The binder covers a largely hydrophobic surface on a DUF4131 domain-containing protein from Thermodesulfobacteriales, formed by several strands and their connecting loops and bordered by basic side chains. The binder is a 76-residue miniprotein that meets this surface mainly with its third and fourth helices.

Target sequence: MKKLSLSILFLVLAAGAFWYMKHHGHKAYTVEEVLSQASALNGQRVCVRGTVRKPFSALVAGYFRLEGASGTSLHVITNGAVPQPETKTTVCGTFREAYRLGALSLPVIIVP

Starting binder sequence: SNEYFKEAIEFEVEVDGETVTVKMPLKAFELLPEKGYGDLSEQEIKDIAAKMYKYSKDNGMKVNDVIVIFIAALQQ

The predicted pose of the binder on its target:
Amino acid sequence: MKKLSLSILFLVLAAGAFWYMKHHGHKAYTVEEVLSQASALNGQRVCVRGTVRKPFSALVAGYFRLEGASGTSLHVITNGAVPQPETKTTVCGTFREAYRLGALSLPVIIVP
Amino acid sequence: SNEYFKEAIEFEVEVDGETVTVKMPLKAFELLPEKGYGDLSEQEIKDIAAKMYKYSKDNGMKVNDVIVIFIAALQQ
Repeated sequence: MKKLSLSILFLVLAAGAFWYMKHHGHKAYTVEEVLSQASALNGQRVCVRGTVRKPFSALVAGYFRLEGASGTSLHVITNGAVPQPETKTTVCGTFREAYRLGALSLPVIIVP
Repeated sequence: SNEYFKEAIEFEVEVDGETVTVKMPLKAFELLPEKGYGDLSEQEIKDIAAKMYKYSKDNGMKVNDVIVIFIAALQQ
């Protein structure tokens, strides 16, 4: 291969690698960041960092609050597994900005 | 939320030495078999109801709100 052809090949591979890392990079939001971007993140899979509050589990029904540094919380619904209370964790699932819980519409992460 | 409780089965359960009545919506009984829990005994149902009541009491919530969260999780 000529020197110029090898340089072009490197740039193409580097661009592809950067594109892949940007599109497949795992970003963990804070609770506050998710809520500030709620419309844009609605229906998308997100990972969110926070403190576990008031976990509840019965059968395949799991629930807890994920609290951010400001004291603002997300509601988390799981398939039964819940983290230990008062621990810091990262939760990944589908974010819904206005998920209906009875008479309330609340921001929720649904964990598969 | 009150729509679920128009059709409910009442259970008397014991929580922290107190006997309480918990209304379990028929919606929960529709969803449980779909999730593989079609064979729960009456005592197992009462244990779940008692757990939801205790959680609501411990956290200053209405038990009906905890039951709605339970139903929402079953629907997922």

All structures and outcomes are computed predictions, not measurements. Mutations are always in the binder, and each candidate is built on and compared with the best design so far.

Candidate 1 combines Tyr37→Trp, Lys51→Glu, Met52→Tyr and Ile69→Tyr. Tyr37 rests against the target's Leu59 and Val60, Lys51 and Met52 against its Phe56, and Ile69 against its Tyr63. Lys51 also hydrogen-bonds to the backbone of target Ser57. The predicted effect on binding is steeply downward, and the candidate is dropped. No reliable complex emerges. Three bulkier side chains may crowd the interface, and glutamate cannot donate lysine's hydrogen bond, but these effects cannot be separated.

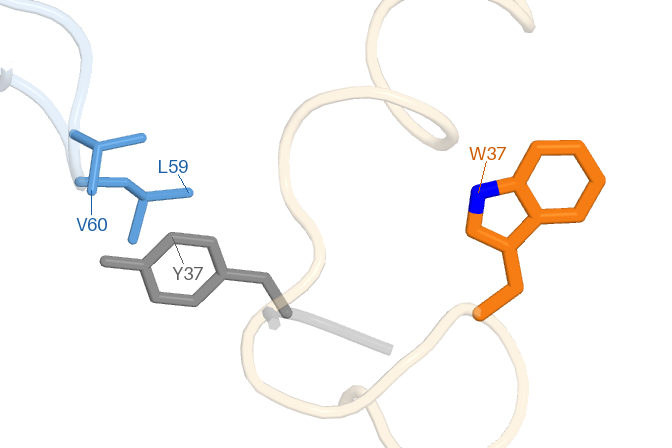
Tyr37→Trp is overlaid on the earlier pose beside target Leu59 and Val60, with the old side chain gray, the new one orange and target residues blue. Only one of the repeated predictions is pictured each time, with dashes for its possible hydrogen bonds; a bond that most other predictions lack is treated as absent in the text.

Candidate 2 carries Tyr4→Asp and Val68→Ser. Tyr4 has no steady target contact, while Val68 lies against the target's Leu101 and Gly102. With these mutations, the complex is predicted to form more readily, and both are kept. Asp4 makes no steady contact, Ser68 only grazes valine's former partners, and binder Phe70 gains contact with target Leu59. The smaller serine may let helix 4 settle differently, although Asp4 could also contribute.

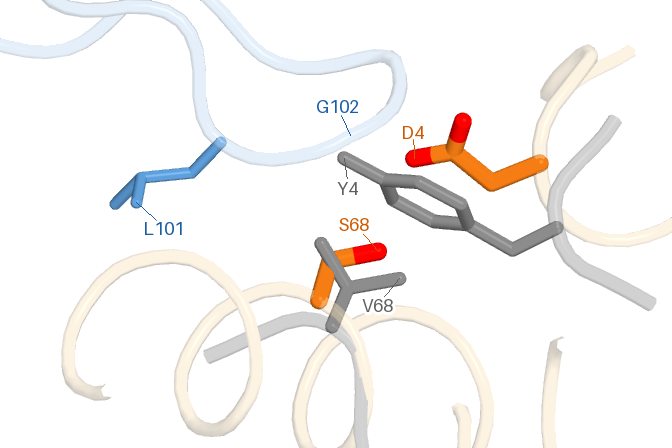
Val68→Ser and Tyr4→Asp are shown with target Leu101 and Gly102.

Candidate 3 introduces Ile9→Glu, Asp47→Glu, Asp58→Glu and Asn59→Asp. Of the old residues, only Asn59 steadily touches the target, at Lys54. This binder is expected to bind more tightly and becomes the best design so far. Asp59 stays against target Lys54 and adds a salt bridge to target Arg65, while Glu58 brushes that lysine and the other two make no steady contact. Acidic groups plausibly suit this basic edge, though no mutation is tested alone.

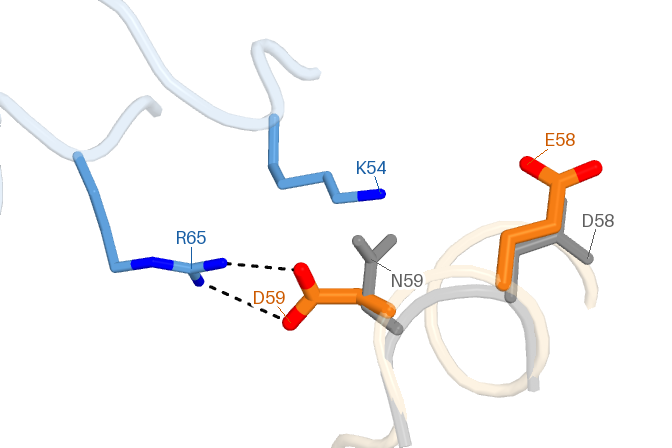
Asn59→Asp and Asp58→Glu are shown with target Lys54 and Arg65.

Candidate 4 makes Met52→Leu, Tyr55→Val, Ala73→Tyr and Gln76→Trp. Met52 touches target Phe56, and Tyr55 lies against the target's Lys54, Phe56 and Tyr63, hydrogen-bonding to that lysine's backbone. Ala73 meets target Ala61, while Gln76 touches target Ile110 and hydrogen-bonds to target Tyr99. As a result of these mutations, predicted affinity decreases sharply, and none is kept. The binder has no dependable placement. Valine lacks tyrosine's ring and hydroxyl, and the two new aromatics may not fit.

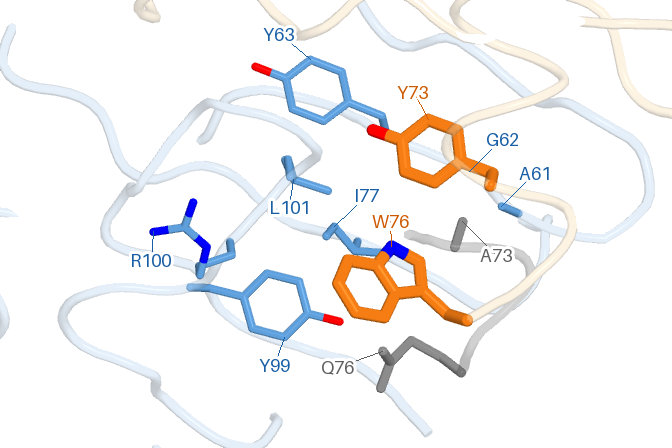
Ala73→Tyr and Gln76→Trp are shown with target residues including Ala61, Tyr63, Ile77 and Tyr99.

Candidate 5 pairs Thr21→Ile, at a strand position without steady target contact, with Met52→Gln, which replaces a partner of target Phe56. For this variant, computed affinity falls far below the best design so far, and it is discarded. Its pose is uncertain. A polar amide probably suits the phenyl ring less well than methionine's flexible, nonpolar chain, although Ile21 might affect the fold.

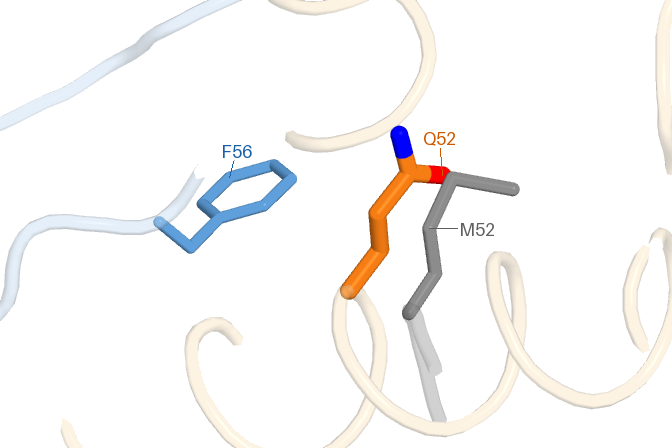
Met52→Gln is shown with target Phe56.

Candidate 6 combines Ser1→Val, Asn2→Tyr, Ile48→Met and Met52→Tyr. The old residues respectively graze the target's Ala103 and rest on its Gly102, Leu59 and Phe56. Predicted binding moves strongly downward, so the candidate is set aside. Val1 grazes and Tyr2 rests on the target's Gly102 and Ala103, and Met48 retains target Leu59. Tyr52 reaches the target's Phe56 and Ala58, while binder Phe70 loses that alanine. The tyrosine may displace Phe70, so added contacts need not mean a better fit.

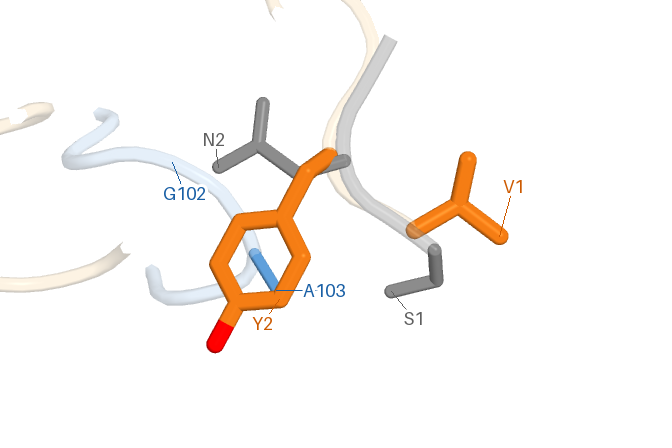
Asn2→Tyr and Ser1→Val are shown with target Gly102 and Ala103.

Candidate 7 carries Asn2→Tyr and Tyr37→Asp, replacing residues that touch target Gly102 and the target's Leu59 and Val60, respectively. If the binder takes both, its complex is expected to form much less readily, and they are rejected. No convincing pose is found. A short, charged aspartate is probably a poor cover for two aliphatic side chains, but Tyr2 may share responsibility.

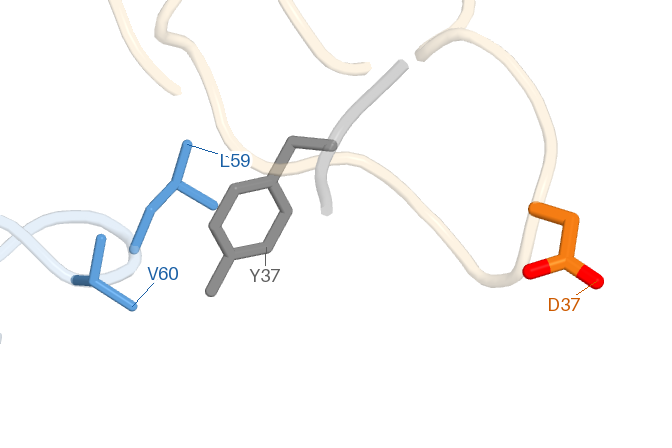
Tyr37→Asp is overlaid on the earlier pose beside target Leu59 and Val60.

Candidate 8 makes the single mutation Pro33→Lys, at a helix 2 position with no steady target contact. The binder is predicted to hold the target more tightly, and Lys33 is carried forward. The lysine makes no steady contact either, so the interface does not explain the gain. Replacing proline, which lacks a backbone amide hydrogen, may favor the helix.

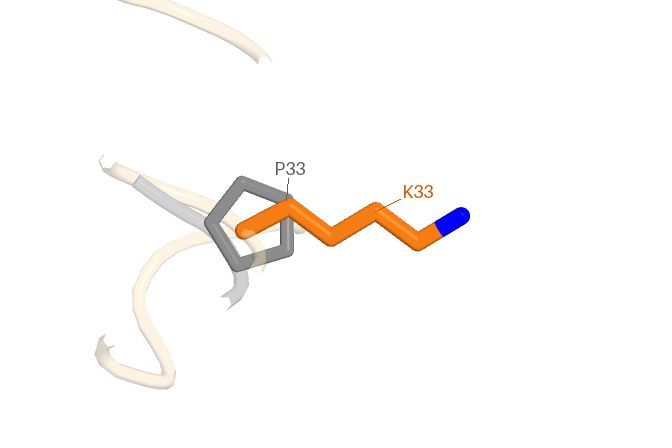
Pro33→Lys is shown, with no target residue close enough to draw.

Candidate 9 introduces Leu32→Ile, Glu58→Asp, Leu74→Gln and Gln76→Glu. Leu32 grazes target Leu59, Glu58 target Lys54, and Leu74 the target's Val60 and Ala61. Gln76 contacts the target's Tyr99 and Ile110. With these mutations, modelled affinity decreases steeply, and all are dropped. The complex cannot be placed with confidence. Added polarity beside hydrophobic target residues is one possible cause, and disturbed packing within the binder is another.

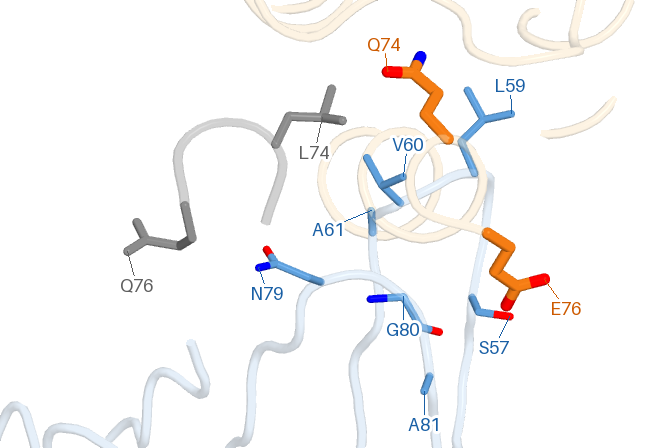
Gln76→Glu and Leu74→Gln are overlaid on the earlier pose near target residues including Leu59, Val60, Ala61 and Asn79.

Candidate 10 pairs Lys51→Arg with Tyr55→Phe. Both old residues touch target Phe56, and they hydrogen-bond to the target backbone at Ser57 and Lys54, respectively. Relative to the best design so far, predicted affinity falls a long way, and neither is retained. Arg51 keeps its hydrogen bond but leaves the target's phenyl ring. Phe55 keeps tyrosine's packing but has no hydroxyl to bond with. Either loss could account for the result, conservative as the mutations look.

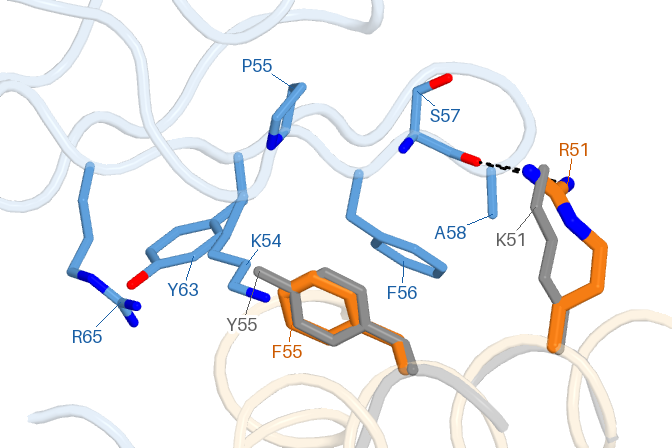
Tyr55→Phe and Lys51→Arg are shown with target residues including Lys54, Phe56, Ser57 and Tyr63.

Candidate 11 carries Leu40→Gln and Ile69→Met. Leu40 lightly touches target Leu59, and Ile69 lies against the target's Tyr63 and Leu101. The computed direction for binding is sharply downward, and the candidate is dropped. Gln40 still brushes the target, while Met69 keeps target Tyr63 but loses Leu101. Isoleucine's branched shape may span the two better, though a polar residue at 40 could also be costly.

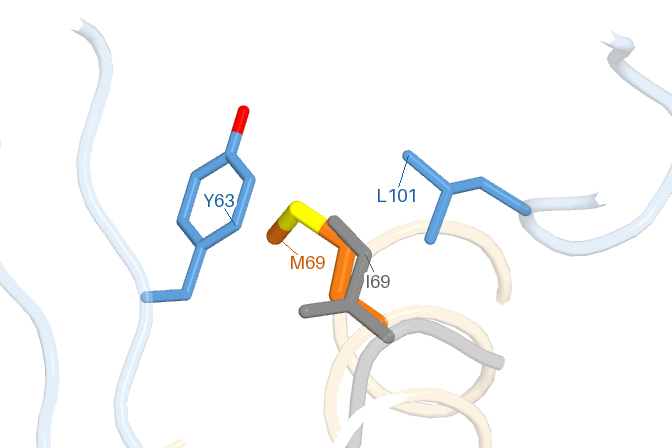
Ile69→Met is shown with target Tyr63 and Leu101.

Candidate 12 makes Leu31→Ala and Asp39→Asn, at positions without steady target contact. Given these mutations, the complex is predicted to form more readily, and this becomes the best design so far. Neither new residue steadily touches the target, but binder Leu74 now packs against target Ala61, and binder Gln76 against target Ile77. The benefit appears indirect, perhaps through a shift in how the end of helix 4 sits.

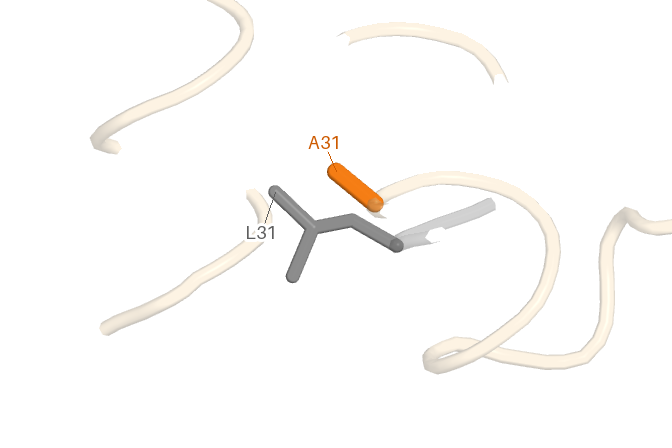
Leu31→Ala is shown, with no target residue close enough to draw.

Candidate 13 tests Phe70→Val alone. The helix 4 phenylalanine covers the target's Ala58 and Ala61. This binder is expected to bind far more loosely, and Phe70 stays. No trustworthy pose remains. The two small alanines probably leave a space that a large ring fills and valine cannot.

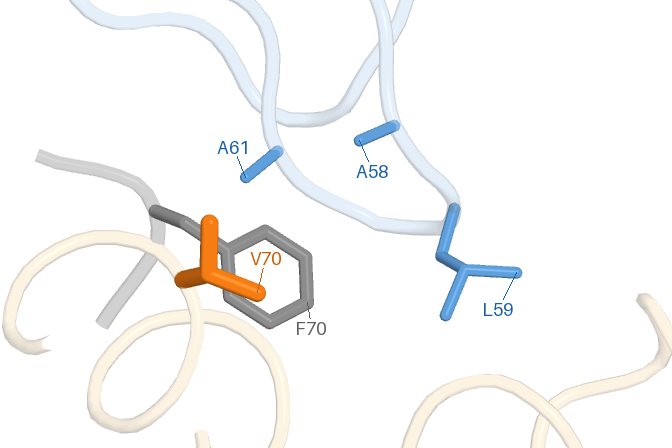
Phe70→Val is shown with target Ala58, Leu59 and Ala61.

Candidate 14 combines Tyr37→Phe and Lys51→Leu. Tyr37 covers the target's Leu59 and Val60, while Lys51 engages its Phe56 and the Ser57 backbone. As a result of the pair, predicted affinity decreases greatly, and both are discarded. The binding arrangement is unresolved. Each mutation removes a polar tip, and leucine cannot supply the backbone hydrogen bond, suggesting that hydrophobicity alone is insufficient at one or both positions.

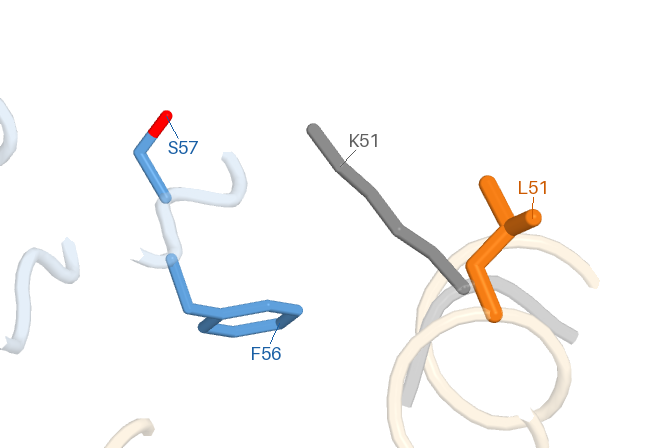
Lys51→Leu is overlaid on the earlier pose beside target Phe56 and Ser57.

Candidate 15 introduces Lys51→Arg, Glu58→Trp, Ser68→Leu and Ile69→Thr. Lys51 contacts the target's Phe56 and Ser57, and Glu58 grazes its Lys54. Ser68 brushes the target's Leu101 and Gly102, and Ile69 meets its Tyr63 and Leu101. For this variant, modelled affinity falls markedly, and it is rejected. The binder adopts a different pose, with Arg51 and Trp58 lacking steady contacts, Leu68 against the target's Ala61 and Ile77, and Thr69 retaining only target Leu101. Bulk at 68 may help push helix 4 out of place.

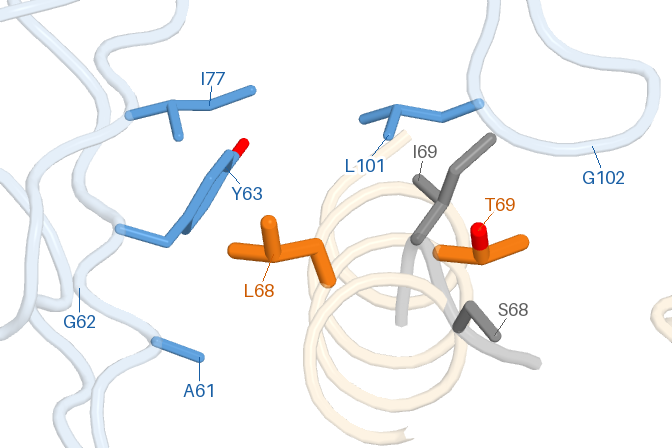
Ser68→Leu and Ile69→Thr are shown with the old binder overlaid on the new pose, near target residues including Ala61, Tyr63, Ile77 and Leu101.

Candidate 16 makes only Ile48→Ser, replacing a helix 3 residue that rests on target Leu59. The predicted trend in binding is strongly downward, and Ile48 is retained. Ser48 still touches that leucine, but binder Tyr37 loses it, and binder Asp59 no longer packs against target Lys54. Isoleucine's nonpolar bulk probably supports a cluster around the leucine that helps position the helix.

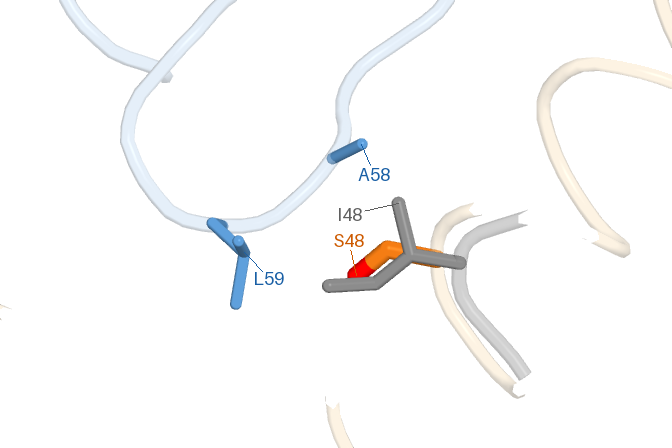
Ile48→Ser is shown with target Ala58 and Leu59.

The overall best is candidate 12, which has a confidently modelled interface and is predicted to bind far better than the start. It carries Tyr4→Asp, Ile9→Glu, Leu31→Ala, Pro33→Lys, Asp39→Asn, Asp47→Glu, Asp58→Glu, Asn59→Asp and Val68→Ser.

Final binder sequence: SNEDFKEAEEFEVEVDGETVTVKMPLKAFEALKEKGYGNLSEQEIKEIAAKMYKYSKEDGMKVNDVISIFIAALQQ

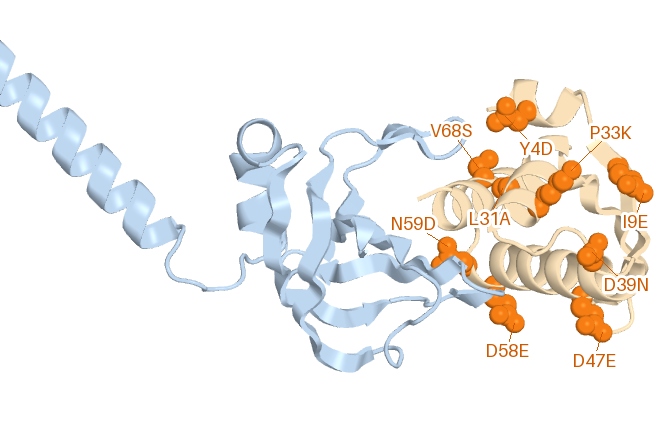
The final complex is shown with the target pale blue, the binder pale orange and side chains that differ from the start as orange spheres.

The predictions favor a binder that fits closely around the target's Lys54 to Tyr63 stretch. The clearest preferences, each tested alone, are for a large ring at binder position 70 over the target's Ala58 and Ala61, and nonpolar bulk at 48 against its Leu59. Combined mutations suggest keeping Tyr37 over the target's Leu59 and Val60, Met52 on its Phe56, and Ile69 across its Tyr63 and Leu101. They also support Lys51 and Tyr55, which pair packing with hydrogen bonds to the target backbone, and an acid at 59 facing the target's Lys54 and Arg65.

Toward the binder's C terminus, the favored design has small residues at 68 and 73, with Leu74 against target Ala61 and Gln76 against the target's Ile77 and Ile110. The predictions argue against shrinking the hydrophobic anchors, crowding their neighbors, putting polar groups in their place or removing hydrogen-bond donors. They leave more room for improvement at the rim and away from the interface.